Mutating a minibinder against a DUF2384 domain-containing protein

The target is a DUF2384 domain-containing protein from Alphaproteobacteria.

Target sequence: MTVGSGEVAKVLGLGRNGPIESGLDLAEALEKGFPVAALDRVCRLIAPGDPAFRGHVIARATLARRKRQNRLTTEESERVERLARLWAFALDVWGDDEAARRFLSEPHPLLRGRRPLDVARTDVGAHTVEEILGRLKYGTAA

Starting binder: ERGREREREERREEAERDWARIYQLEVELFELQDRLDEARGSGDEAAVRELERQIAQVQRELKELIERLAEYRRQ

Predicted structure:
């Protein structure tokens, strides 16, 4: 159990062309490709003090090309959505931007000392981080 | 000034202890959940009830610590 699609869409800055309220709405936006600004918003929230973070999500040369089209690919949008979902859930659990950022960026004992952001580079890893957040929120894995 | 800096340092030290406690409790919660799964699988209803009680207690402490950290941030 994580956060709703509307909250994820809000993190991404989506909704200019109609509200994003359901998983299907979000999936259709993702298939179309998110605006490049969605990447910038997520990076600003997760790692405002790390200008290199964006390049780890989408390589700099690739992003320069995407800015001309002002749209990410579906695959790139999936990576951005994953980060937005983790941010929204971490914020929901921790209640504070700095605590959410610290959780996501610092070594965690249940991740063998790896950082949640590093583990979440894969979808399976992101689900593992979400299990940790779910236990914090509900007392059991969501 | 220096007195306010000392106060802020003490608050940061308290927050660090809260973070360490939260991580300790997270490990404990993970272990309790694993034991709960085993108790459910074996049909040990008394163990299930006791483990659920322990999980609820750990969850309550976690929520209190998380709220305290949020208050430090707002100060």
């Amino acid at each position: 159990m994580t956060v709703g699609s509307g909250e994820v869409a809000k993190v991404l800055g989506l909704g200019r062309n109609g509200p994003i309220e359901s998983g299907l709405d979000l999936a259709e936006a993702l298939e179309k490709g998110f605006p490049v600004a969605a990447l910038d918003r997520v990076c600003r929230l997760i790692a405002p003090g790390d200008p290199a973070f964006r390049g780890h999500v989408i390589a700099r040369a690739t992003l320069a090309r995407r800015k001309r089209q002002n749209r990410l690919t579906t695959e790139e949008s999936e990576r951005v959505e994953r980060l937005a979902r983790l941010w929204a859930f971490a914020l929901d659990v921790w209640g504070d931007d700095e605590a959410a950022r610290r959780f996501l960026s610092e070594p965690h004992p249940l991740l063998r000392g790896r950082r949640p952001l590093d583990v979440a580079r894969t979808d399976v890893g992101a689900h593992t981080v979400e299990e940790i957040l779910g236990r914090l929120k509900y007392g059991t894995a969501a | 000034e220096r007195g306010r800096e000392r106060e802020r340092e003490e608050r940061r030290e308290e927050a660090e202890r809260d973070w360490a406690r939260i991580y300790q409790l997270e490990v404990e919660l993970f272990e309790l959940q694993d034991r709960l799964d085993e108790a459910r699988g074996s049909g040990d209803e008394a163990a299930v009830r006791e483990l659920e009680r322990q999980i609820a207690q750990v969850q309550r402490e976690l929520k209190e610590l998380i709220e305290r950290l949020a208050e430090y941030r707002r100060q």

All structures and mutation effects here are inferred from computational predictions rather than measured.

The first mutant is Q59→H, on the binder's second helix. The glutamine hydrogen-bonds to the backbone of target L136, K137 and G139 and lies against Y138 and G139. The modelled interface improves, and this mutant becomes the incumbent, the design on which further mutations are made. Histidine keeps the same contacts, so they do not explain the gain, though its ring may hold them with less flexibility.

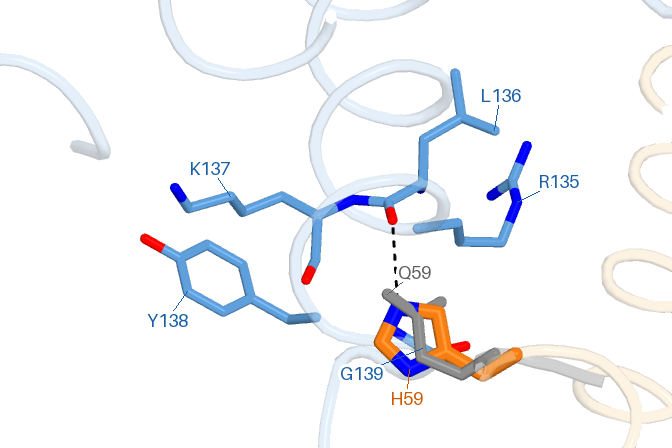
Q59→H beside target R135 through G139, with the old side chain gray, the new one orange and target residues blue. Here and below, any dashes link polar atoms that lie close in one sampled model; the discussion ignores those that don't recur across predictions.

Y23→M and E26→F come together on the first helix, where Y23 touches target H108 and P109, and E26 touches L110, I132 and L136. Predicted binding is reduced. Methionine shifts to target W94, while phenylalanine trades L110 for W94 and H108. Either the lost tyrosine packing or the added bulk at 26 could be responsible.

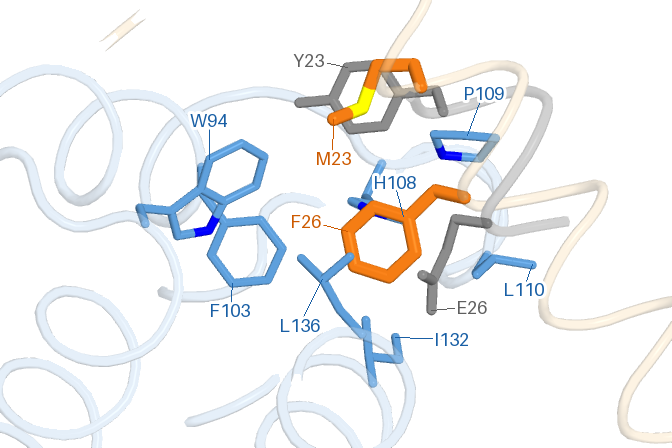
Y23→M and E26→F near target W94, H108, P109, I132 and L136.

Y23→D alone replaces the ring resting on target H108 and P109. The modelled interface deteriorates sharply. Aspartate reaches only P109, and is probably too short and polar to cover this target loop.

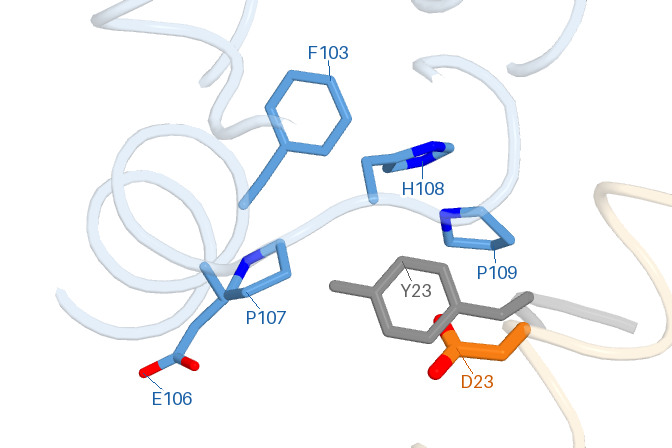
Y23→D beside target E106, H108 and P109.

V27→L enlarges a first-helix side chain that meets target P109 and L110. Predicted binding is essentially unchanged, and the incumbent keeps valine. Leucine has the same partners, so its extra carbon seems to add little.

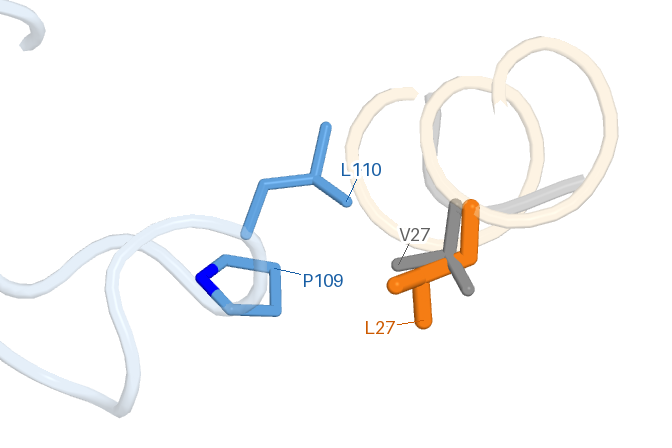
V27→L with target P109 and L110.

H59→R replaces the histidine bonded to the backbone of target L136, K137 and G139. Predicted binding is greatly reduced. Arginine still lies against target Y138 and G139, but bonds to the backbone of R135 instead. Its polar tip probably extends too far to reproduce histidine's hydrogen bonds.

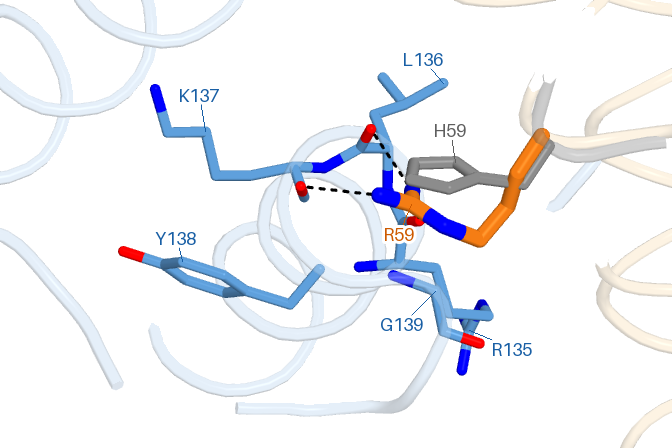
H59→R beside target R135 through G139.

The next mutant combines Y23→D with L29→Y on the first helix. Y23 covers target H108 and P109, and L29 touches R135 and G139. The modelled interface deteriorates severely. The binder cannot be placed reliably, so no new contacts can be read. Y23→D was already very costly alone, which leaves the effect of tyrosine at 29 unknown.

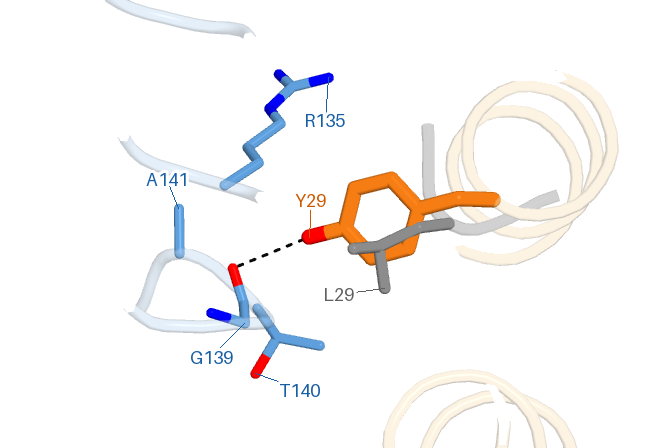
L29→Y near target R135, G139, T140 and A141.

W19→E changes a first-helix tryptophan nestled against target W94, A99 and R102. A large reduction in predicted binding follows. Glutamate forms a salt bridge with target R102, but binder E16 loses its own, and binder R73 ends up near that like-charged arginine. A charge pair apparently cannot replace the broad nonpolar face of the indole.

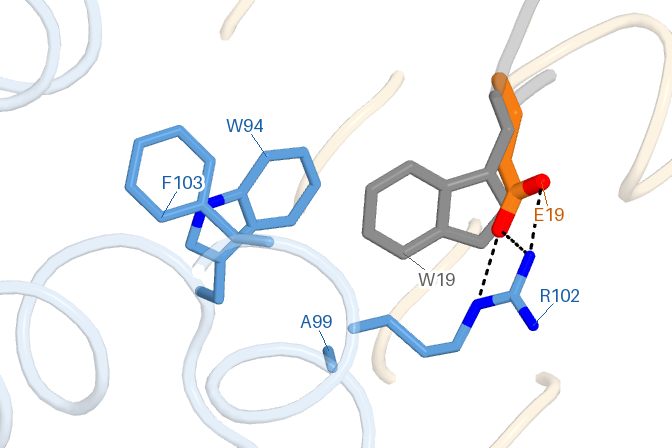
W19→E among target W94, A99, R102 and F103.

Q57→A alters a second-helix residue with no consistent target contact. Predicted binding stays about level, and the mutation is not kept. Alanine does not engage the target either, as expected of a position outside the interface.

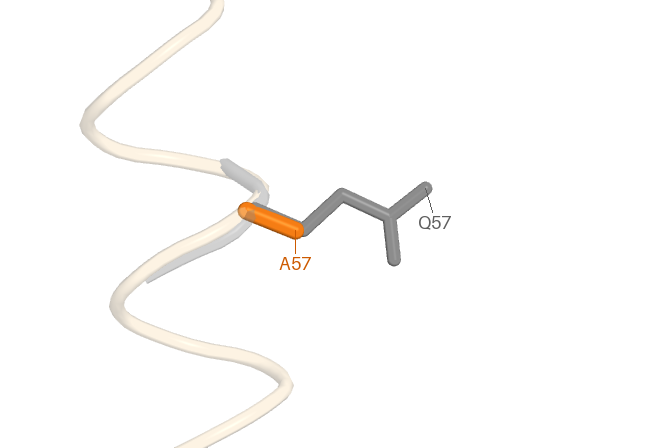
Q57→A, with no target residue near enough to show.

E26→L and R73→Y change both helices. E26 sits against target L110, I132 and L136, and R73 against D96 and E98. Predicted binding is improved, and both mutations join H59 in the incumbent. Leucine contacts target I132 and L136, and tyrosine adds A99 to the arginine's partners. Binder W19 now reaches target F103 and binder Y23 hydrogen-bonds to target E106, although binder I55 loosens from target T140. Removing a charge from a hydrophobic patch plausibly helps, as may the new ring's packing, but their contributions cannot be separated.

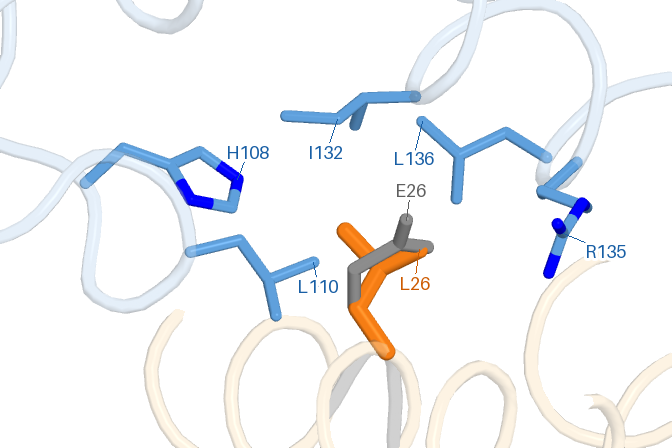
E26→L near target H108, L110, I132, R135 and L136.

F30→W is paired with Y73→E. On the first helix, F30 lies among target L110, E131, I132 and R135, while Y73 covers D96, E98 and A99. The modelled interface deteriorates. Tryptophan keeps the same partners, whereas glutamate loses target A99 and brings its negative charge close to D96. Repulsion is a likely cost, though the larger ring at 30 may also matter.

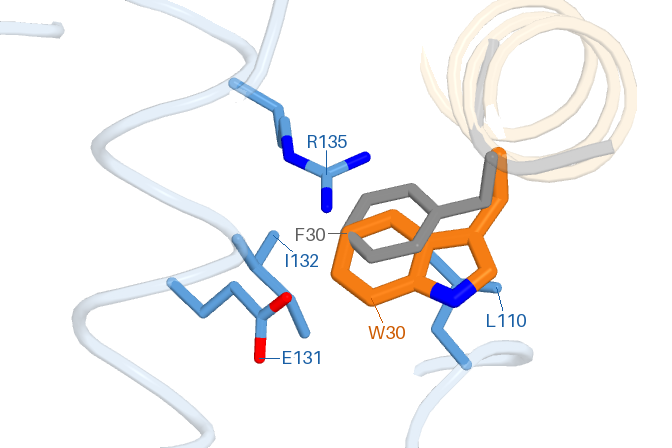
F30→W among target L110, E131, I132 and R135.

L29→V and I55→M both lie near the target's C-terminus. L29 contacts target R135 and G139, and I55, on the second helix, grazes G139 and T140. Predicted binding falls steeply. Valine retains only R135, and methionine just brushes T140. Binder Q33 gains a hydrogen bond to target R135 but loses those to T140 and A141, and binder H59 loses its bond to target K137. Together the mutations seem to loosen the hold on the target's tail.

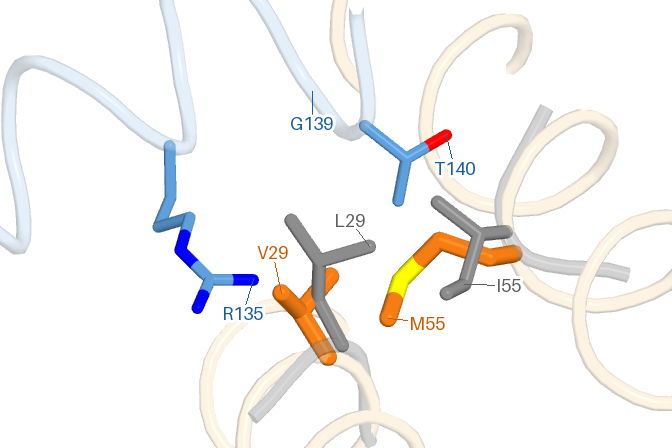
L29→V and I55→M beside target R135, G139 and T140.

L36→F and R74→F sit at the margins, on the first and second helix respectively. L36 lightly touches target T140, and R74 skims G95 and D96. The pair reduces predicted binding. F36 finds no lasting partner, and F74 hardly reaches target D96. Binder L29 loses target G139, and binder Q33 loses its hydrogen bonds to the tail, so the rings appear to disturb contacts without supplying replacements.

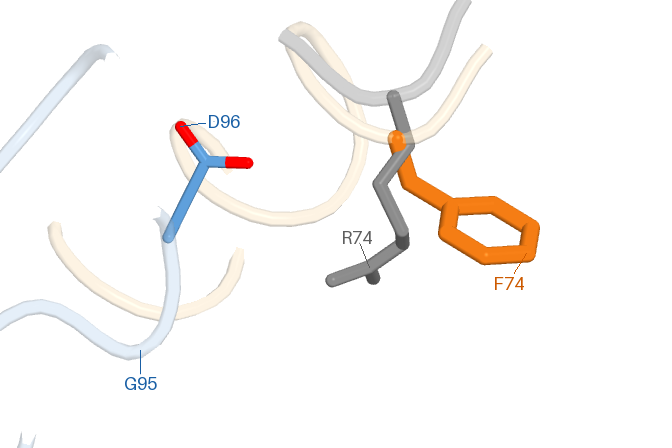
R74→F near target G95 and D96.

W19→F shrinks the ring that now spans target W94, A99, R102 and F103. The modelled interface deteriorates. Phenylalanine holds only W94 and R102, and binder Y23 parts from target E106. New contacts from binder L69 to target W94 and binder R74 to target G95 do not compensate, suggesting that the indole's full width matters.

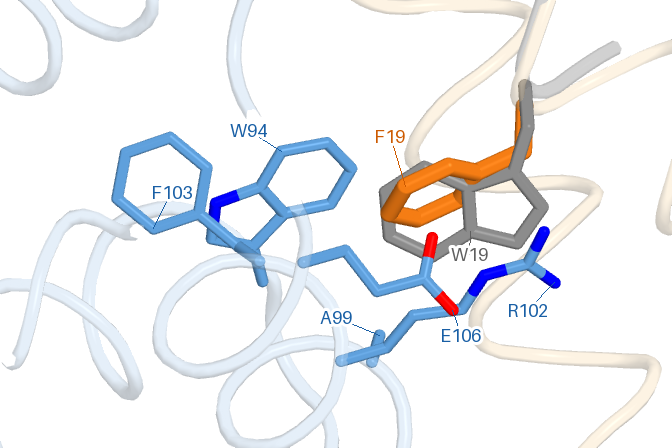
W19→F with target W94, A99, R102, F103 and E106.

W19→Q changes the same tryptophan, alongside K63→Q on the second helix, where lysine only grazes target L136 and K137. Here predicted binding is greatly reduced. Q63 gains a hydrogen bond to the backbone of target L136, but Q19 scarcely meets target R102, and binder E16 loses its salt bridge. Given the other mutants at 19, lost aromatic packing is the likelier cause, although K63→Q is not tested alone.

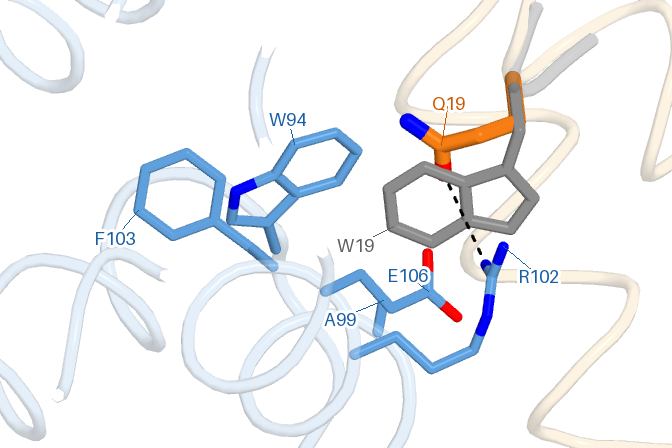
W19→Q near target W94, A99, R102, F103 and E106.

L26→F puts a ring where leucine contacts target I132 and L136. The modelled interface deteriorates sharply. Phenylalanine keeps L136 but leaves I132 for W94 and H108, while binder W19 loses target F103 and binder Y23 loses target E106. The ring is probably too bulky to fit without displacing its neighbours, so hydrophobicity alone seems insufficient here.

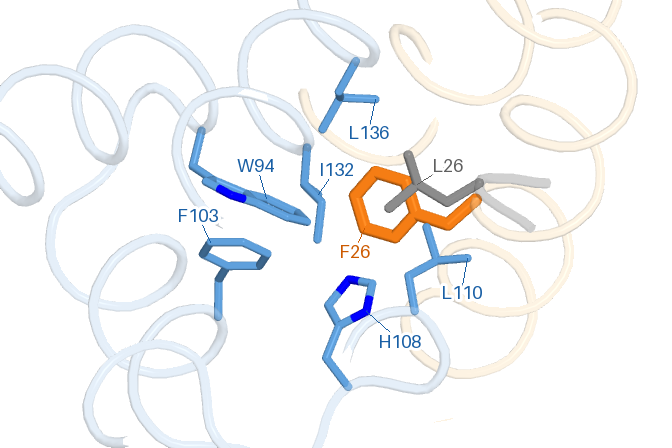
L26→F among target W94, F103, H108, I132 and L136.

V27→A comes with A70→V. V27 rests on target P109 and L110, and A70, on the second helix, skims W94, G95 and D96. Predicted binding is reduced. A27 retains only a faint touch on target L110, V70 gains nothing, and binder Y23 loses target E106. Thinner packing at 27 is a plausible cause, but an effect at 70 cannot be excluded.

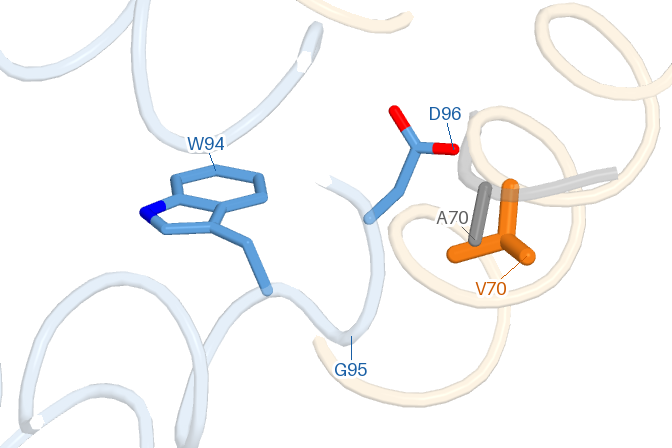
A70→V beside target W94, G95 and D96.

The best design is the incumbent carrying E26→L, Q59→H and R73→Y. Its interface is modelled with confidence, and its predicted binding is greatly improved over the start.

Final binder: ERGREREREERREEAERDWARIYQLLVELFELQDRLDEARGSGDEAAVRELERQIAQVHRELKELIERLAEYYRQ

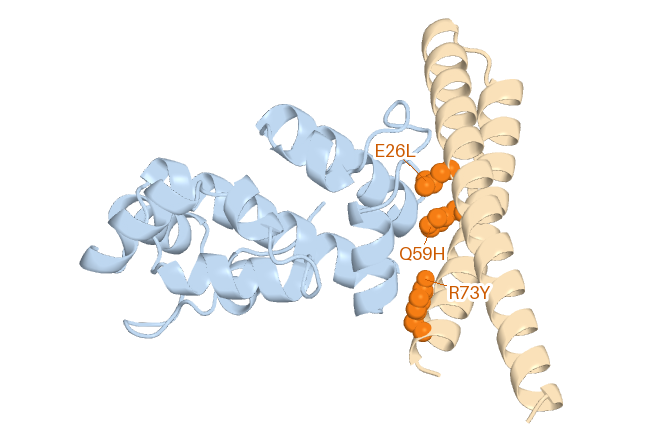
The final complex, with the target pale blue, the binder pale orange and the mutated side chains L26, H59 and Y73 as orange spheres.

Against this target, the predictions favor a closely fitted hydrophobic core edged by hydrogen bonds. Binder position 19 does best with tryptophan across target W94, A99, R102 and F103, and position 23 with tyrosine along target E106, H108 and P109. Medium aliphatic side chains suit position 26 (leucine, against target I132 and L136) and position 27 (valine or leucine, against target P109 and L110). Binder L29 and F30 extend this surface, as do the untested I22, L62 and I66.

At the edges, the predictions favor histidine at 59, bonded to the backbone of the target's tail, with binder Q33 holding target T140 and A141. The preferred design also pairs binder E16 with target R102 and lays Y73 over target D96, E98 and A99. The changes to avoid are smaller or polar residues at 19, aspartate at 23, phenylalanine at 26 and arginine at 59. Paired mutations also argue, less firmly, against shortening 27 or 29, placing an acid at 73, and adding rings at 36 and 74.